A lone tryptophan sits on a strand of the target, a cupin type-2 domain-containing protein from Anaeramoeba flamelloides, beside a patch of hydrophobic side chains.

Target: MSITKTLFIKSNHNGGEHSCFSQNTSSIGTSNVLLIEHSVGQVVDNHAHDEWHMIFIRSGKIQFTVLETEYNAEPGDTLVIPPNTKHSFKVLGEKPCHTLCLTINK

Starting minibinder, 93 residues: SEPKIERLYYRLRLRLRKADGSIVELDIVLRIRRVENEEGEEVYRAIIDIERRHKGERIPIREEYEIPGDVTNEELYMAAMQILARAIRQFLA

Backbone model:
């Protein structure tokens, strides 16, 4: 079996902005840590990486499609996408979406 | 048929700037080992150490999880990611 399961963790802080930080991250033993602003209406086409992708929604709303499953993510939500798993996203609503995104090797 | 993973190790060190300009530092170490529990069963013991530093305060947190020993390697990696994600979520509020 080569199908890799996606983990989606909902916040119990529904509807709020989770805007408690901005960036200067570093990691030791982890690949990369990014603070990302996704523009209003941004769409990113289906793609895959050879790392784990751990995405924490800080503000705004975003729809991820992982394989064929849609996840509507809001501030406080977390999405974990396994390696080599195709995904796409589009920013929802009229505000930018800010994320903390970690790529994690092994 | 795939050999079971015996150990996993992850280390993540984050420096996050809060809205008030202060810096939160998180030093997270996750160690997972295949061991025999007190009932004689093979399990994975996951220990996560988190050190949070903010405004001169240092707060160490240690949590332990037991993962069934019959999980596949893929399931073990997912469990590790869940533990890391939960740890990080605690400090993003």
């Amino acid at each position: 079996m080569s199908i890799t399961k996606t983990l989606f963790i909902k916040s119990n802080h529904n509807g709020g902005e989770h805007s408690c930080f901005s960036q200067n991250t570093s990691s030791i033993g982890t690949s990369n840590v990014l603070l990302i602003e996704h523009s209003v209406g941004q769409v990113v086409d289906n793609h895959a990486h050879d790392e784990w992708h751990m995405i924490f929604i800080r503000s705004g709303k975003i729809q991820f499609t992982v394989l064929e499953t849609e996840y509507n993510a809001e501030p406080g939500d977390t999405l974990v996408i396994p390696p080599n798993t195709k995904h796409s996203f589009k920013v929802l609503g009229e505000k930018p979406c800010h994320t903390l995104c970690l790529t994690i090797n092994k | 048929s795939e050999p079971k993973i015996e150990r996993l190790y992850y280390r993540l060190r984050l420096r996050l700037r809060k809205a008030d300009g202060s810096i939160v530092e998180l030093d997270i170490v996750l160690r997972i080992r295949r061991v025999e529990n007190e009932e004689g069963e093979e399990v994975y013991r996951a220990i996560i150490d988190i050190e949070r530093r903010h405004k001169g305060e240092r707060i160490p947190i240690r949590e332990e999880y037991e993962i069934p020993g019959d999980v596949t390697n893929e399931e073990l990696y997912m469990a590790a990611m869940q533990i890391l994600a939960r740890a990080i979520r605690q400090f993003l509020a």

That tryptophan is W52. The binder lays its helix across target W52, M54 and F56, while its first strand meets target T30, V33, L102 and I104. All structures and outcomes here are computed predictions, and none has been confirmed by experiment.

Q: Binder helix residue Y77 rests on target W52 and K106, and Q82 on target L7. What does Y77R+Q82N do?

A: It comes out far ahead of the start in the prediction and becomes the incumbent. R77 stays against the tryptophan, while N82 hydrogen-bonds to the backbone of target I3 and T6. The shorter amide may help secure the target's N-terminal tail, though neither swap is tested alone.

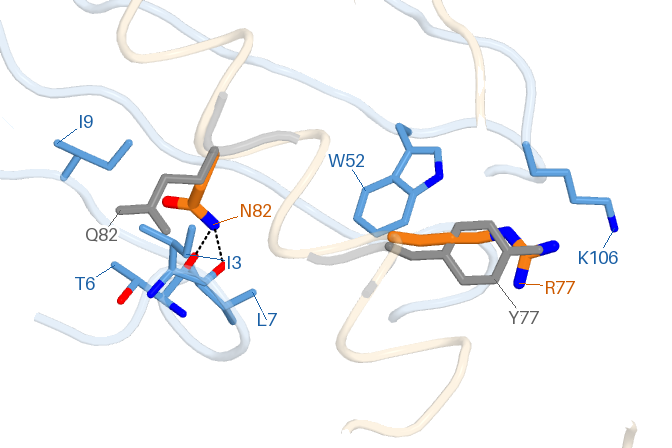
Y77R+Q82N, with old side chains gray, new ones orange and target residues blue, including I3, T6 and W52. Here and below, any dashes link polar atoms that lie close in one sampled model; some don't hold up in repeat predictions, and the text doesn't count them.

Q: Binder R77 touches target W52, M78 nestles among target residues including L7 and W52, and loop residue L92 meets target F56, R58 and L100. How does R77F+M78Y+L92Y fare?

A: The prediction puts it far behind, without a reliable placement on the target. Three added rings may be too bulky here.

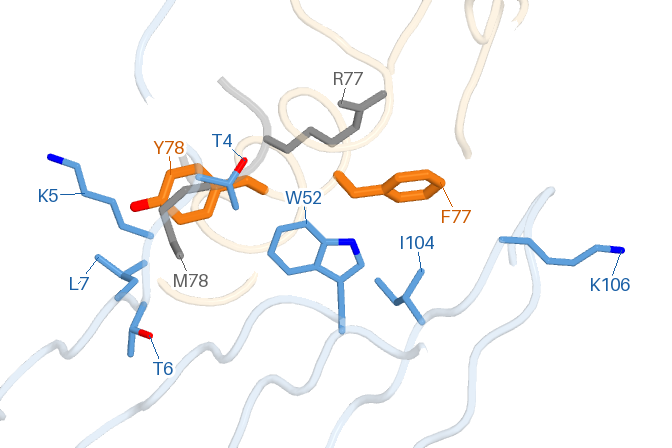
R77F+M78Y near target L7, W52 and K106.

Q: Binder strand residue L14 grazes target V33 and L102. In the helix, E75 and A79 touch target T4, and A79 shares a backbone hydrogen bond with target I3. What about L14N+E75T+A79F?

A: This design comes out far behind. T75 and F79 make no lasting contact, and binder N82 loses its bonds to the tail. Phenylalanine plausibly crowds a spot that alanine fits.

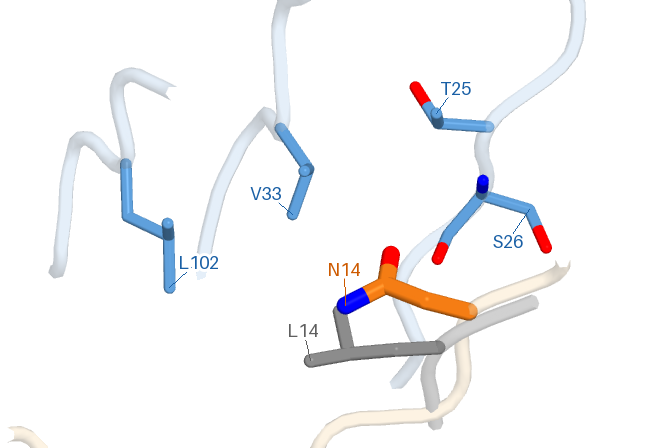
L14N beside target T25, S26, V33 and L102.

Q: Binder N82 bonds to the backbone of target I3 and T6, and its neighbour I83 leans on that same isoleucine. Where does N82I+I83Y land?

A: Behind the incumbent in the prediction. Neither new residue holds a steady contact, and isoleucine's lack of a hydrogen-bonding side chain likely contributes.

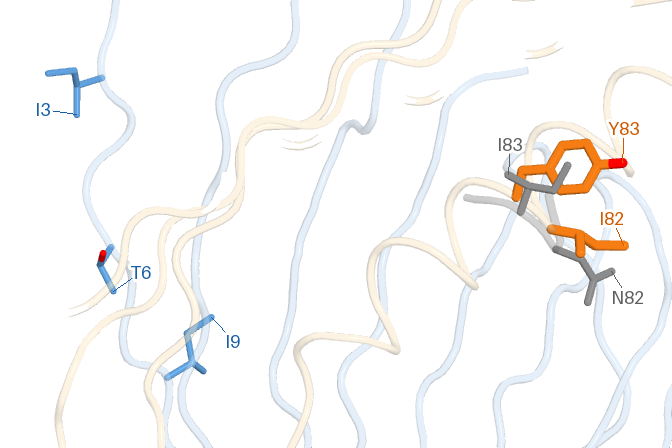
N82I+I83Y with target I3, T6 and I9.

Q: Binder strand residues R13 and R15 brush the target loop around T25, while helix residue I88 covers target F56. What follows from R13K+R15A+I88D?

A: The design falls far behind, and no dependable complex is predicted. Pressing a carboxylate against an aromatic ring is the likeliest cost, since burying a charge strips away its water.

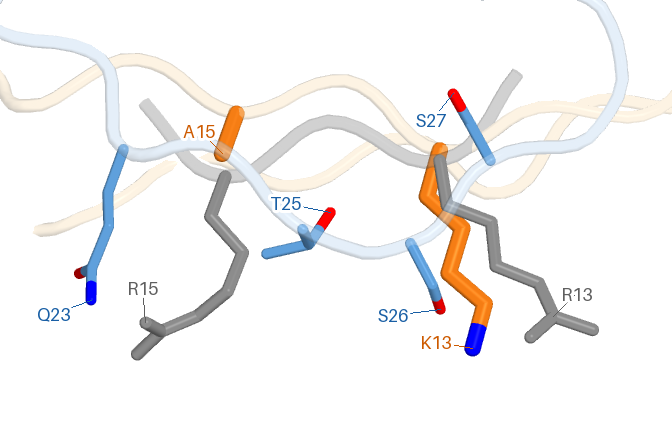
R13K+R15A laid onto the earlier design's pose, near target Q23, T25, S26 and S27.

Q: Binder R13 skims target T25 through S27, R77 meets target W52, and helix residue A85 faces target M54 and F56. How does R13H+R77Y+A85R compare?

A: It comes out far behind in the prediction. Y77 regains target K106 and R85 adds target I9 and T78, but binder E75 and M78 lose target T4. A long, charged residue may sit poorly on this hydrophobic patch despite touching more of it.

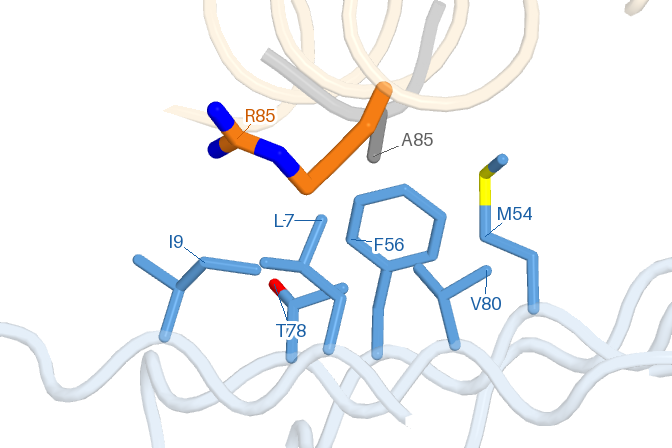
A85R among target I9, M54, F56 and T78.

Q: Binder loop residue A19 lightly touches target S19, while loop residue K55 and helix residue F91 have no steady partner. What does A19P+K55L+F91L bring?

A: The prediction places it behind. P19 grazes target S19 and F21, L91 grazes target L100, and binder R17 loses a backbone bond to target F21. These contacts do not single out a responsible swap.

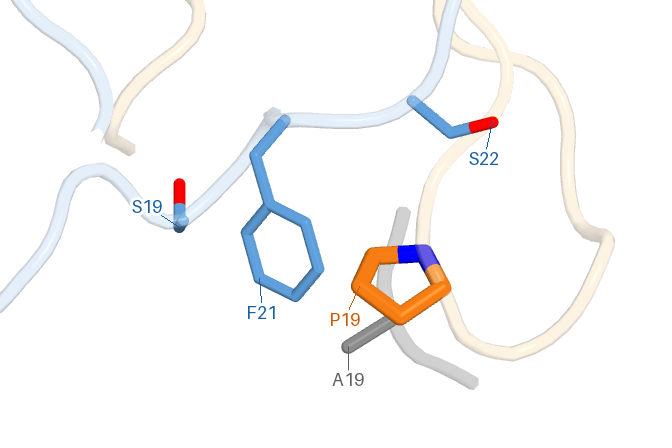
A19P beside target S19, F21 and S22.

Q: Binder Y10 lies against target I104, L14 just reaches target V33 and L102, and M78 bridges the target's tail and W52. What happens with Y10R+L14K+M78Y?

A: It ends far behind, with no trustworthy predicted arrangement. New charges facing hydrophobic residues could be to blame, as could a rigid ring replacing flexible methionine.

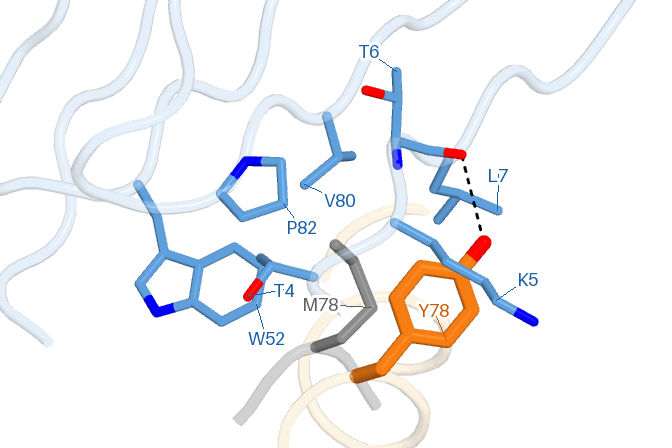
M78Y among target T4, L7, W52 and P82.

Q: Binder strand residue R11 grazes target S27 and I28, and A19 grazes target S19. Helix residue R89 rests on target I9 and F56 and bonds to the backbone of target K10 and G76. How about R11K+A19P+R89Q?

A: This one comes out ahead in the prediction, and all three swaps carry forward. Q89 hydrogen-bonds to target T78 and the backbone of I9 and G76, P19 settles against target C20, and K11 changes little. A neutral amide may suit this polar rim, but the credit cannot be divided.

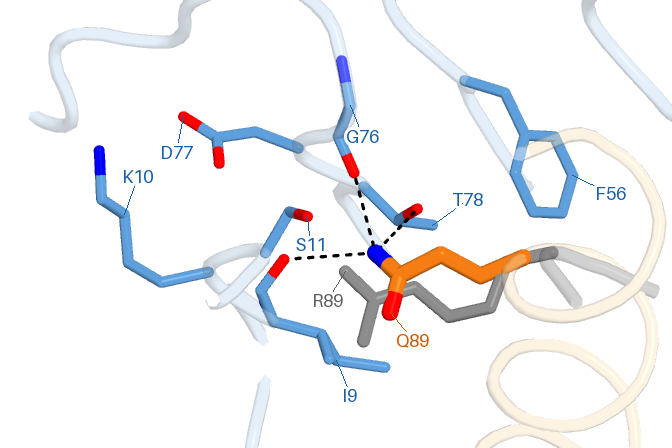
R89Q with target I9, F56, G76 and T78.

Q: Binder L14 skims target T25, V33 and L102, helix residue L84 touches target M54, and Q89 bonds to target I9, G76 and T78. Where does L14I+L84F+Q89H finish?

A: Far behind the incumbent in the prediction. F84 also reaches target I104 and H89 keeps the bond to target T78, but the backbone bonds vanish, the binder shifts, and its R77 leaves target W52. The rings may be nudging the helix aside.

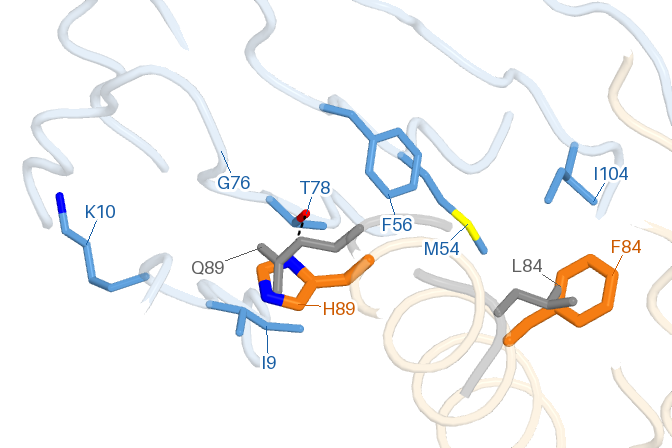
L84F+Q89H near target I9, M54, T78 and I104.

Q: In the binder helix, M81 sits among target W52, M54 and I104, and R86 lies along target I9. What does M81E+R86Y do?

A: It comes out far behind, and the prediction cannot place it with confidence. A charge in the middle of the hydrophobic patch is the probable cause.

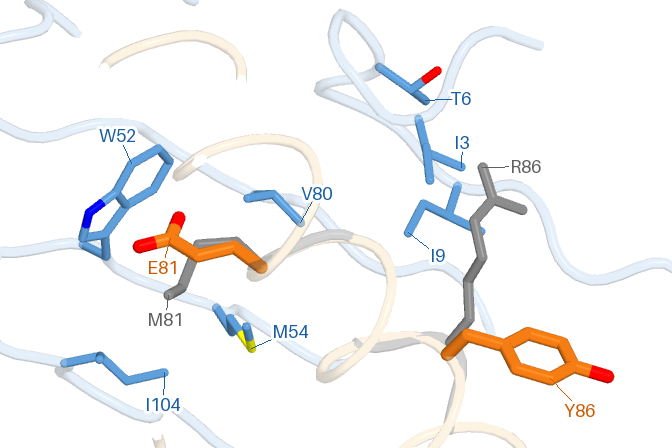
M81E+R86Y laid onto the earlier design's pose, with target I9, W52, M54 and I104.

Q: Binder R13 brushes target T25 and S26, P60 on the fourth strand has no lasting contact, and I88 covers target F56. How does R13N+P60V+I88F fare?

A: In the prediction, it finishes behind. N13 makes a backbone hydrogen bond to target S26, and F88 spreads onto target L100 and L102 while binder L92 loses target L100. The larger ring may displace its neighbour, though the contacts leave the cause unclear.

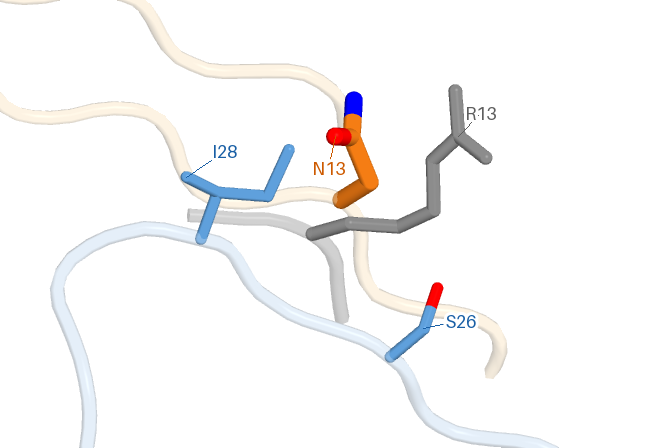
R13N beside target S26 and I28.

Q: Binder strand residue R17 pairs backbones with target S22, and A79 tucks against target I3 and T4. What comes of R17Y+A79I?

A: The pair lands far behind in the prediction. Y17 keeps the backbone bond, but the binder moves, I79 loses contact and N82 releases the target's tail. As with A79F, a larger side chain seems to leave the tail no room.

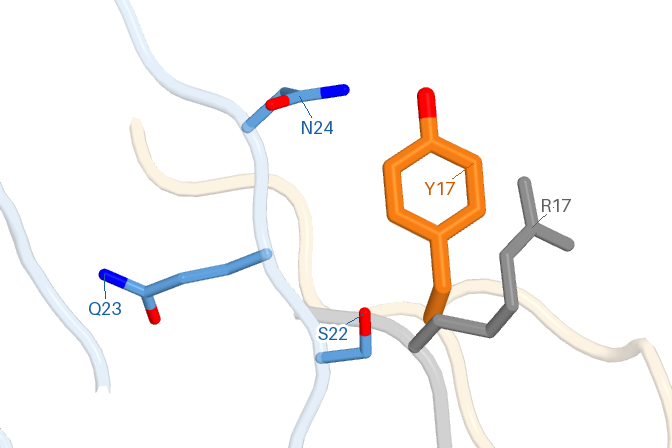
R17Y alongside target S22, Q23 and N24.

Q: Binder K11 grazes target S27 and I28, and E75 rests on target T4. What about K11R+E75N?

A: The prediction leaves it far behind. Neither new residue keeps a contact, the binder shifts, and its A79 parts from target I3. Since earlier incumbents carry R11, E75N is the likelier cause.

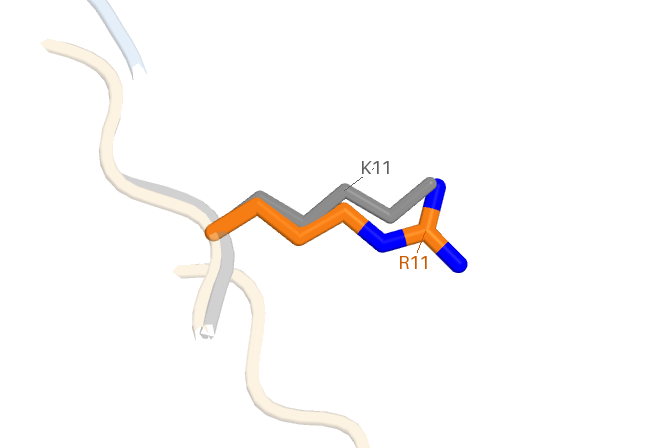
K11R, with the old binder laid onto the new pose and no target residue close enough to draw.

Q: Binder R13 lightly meets target T25 and S26, L84 touches target M54, and terminal A93 has no steady partner. Where does R13N+L84I+A93N land?

A: Ahead in the prediction, making it the incumbent. N13 hydrogen-bonds to target S27, I84 stays on target M54, and N93 bonds to target H18 and R58, although binder L92 gives up its old contacts. The new polar bonds plausibly help, but R13N also appears in a design that falls behind, so context matters.

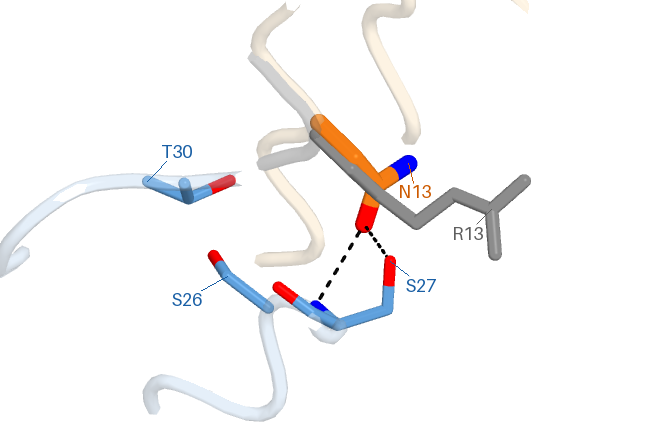
R13N with target S26, S27 and T30.

Q: Binder loop residue V71 just reaches target T4, which E75 also touches. How does V71P+E75A compare?

A: It comes out behind in the prediction. Both positions lose the threonine, and the binder shifts, breaking its R15 backbone bonds to target T25. Alanine may be too short to support the tail, or proline may reshape the loop.

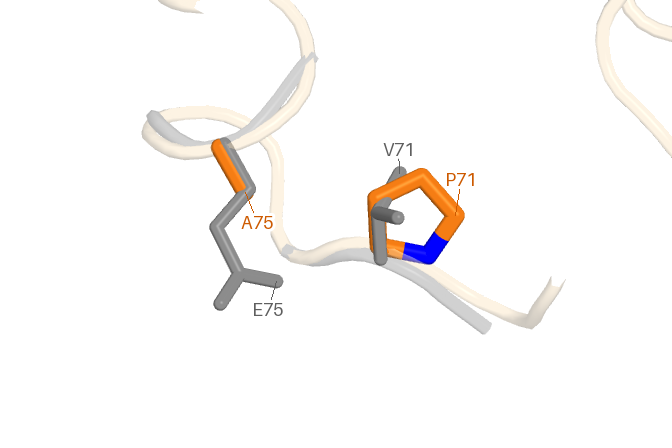
V71P+E75A, with the old binder laid onto the new pose and no target residue near enough to show.

The best design overall carries R11K+R13N+A19P+Y77R+Q82N+L84I+R89Q+A93N and comes out far ahead of the start, with a confidently predicted interface.

Final sequence: SEPKIERLYYKLNLRLRKPDGSIVELDIVLRIRRVENEEGEEVYRAIIDIERRHKGERIPIREEYEIPGDVTNEELRMAAMNIIARAIQQFLN

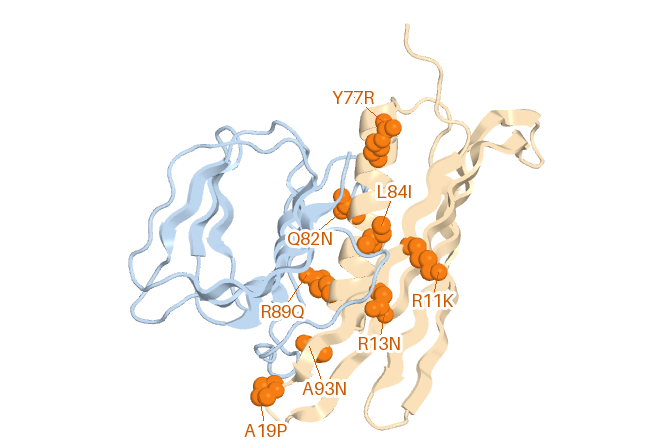
The final complex, with the target pale blue, the binder pale orange and side chains that differ from the start as orange spheres.

The predictions favor a helix that covers target W52, M54 and F56 with nonpolar, nonaromatic side chains: binder M78, M81, I84, a small A85 and I88, with R77 alongside the tryptophan. They also favor holding the target's tail through binder E75, a tiny A79, hydrogen-bonding N82 and nonpolar I83. At the edges, amides fit well, with binder Q89 bonding to target I9, G76 and T78, N93 to target H18 and R58, and N13 to target S27. The binder's first strand pairs backbones with the target loop from S22 to S26, while its Y10, L14 and L16 supply hydrophobic contact.

Because swaps always come in groups, the cautions are inferences. The predictions disfavor new charges on the hydrophobic face, added aromatic rings along the helix, bulk at binder position 79, and replacements for binder E75 or N82 that let the target's tail go.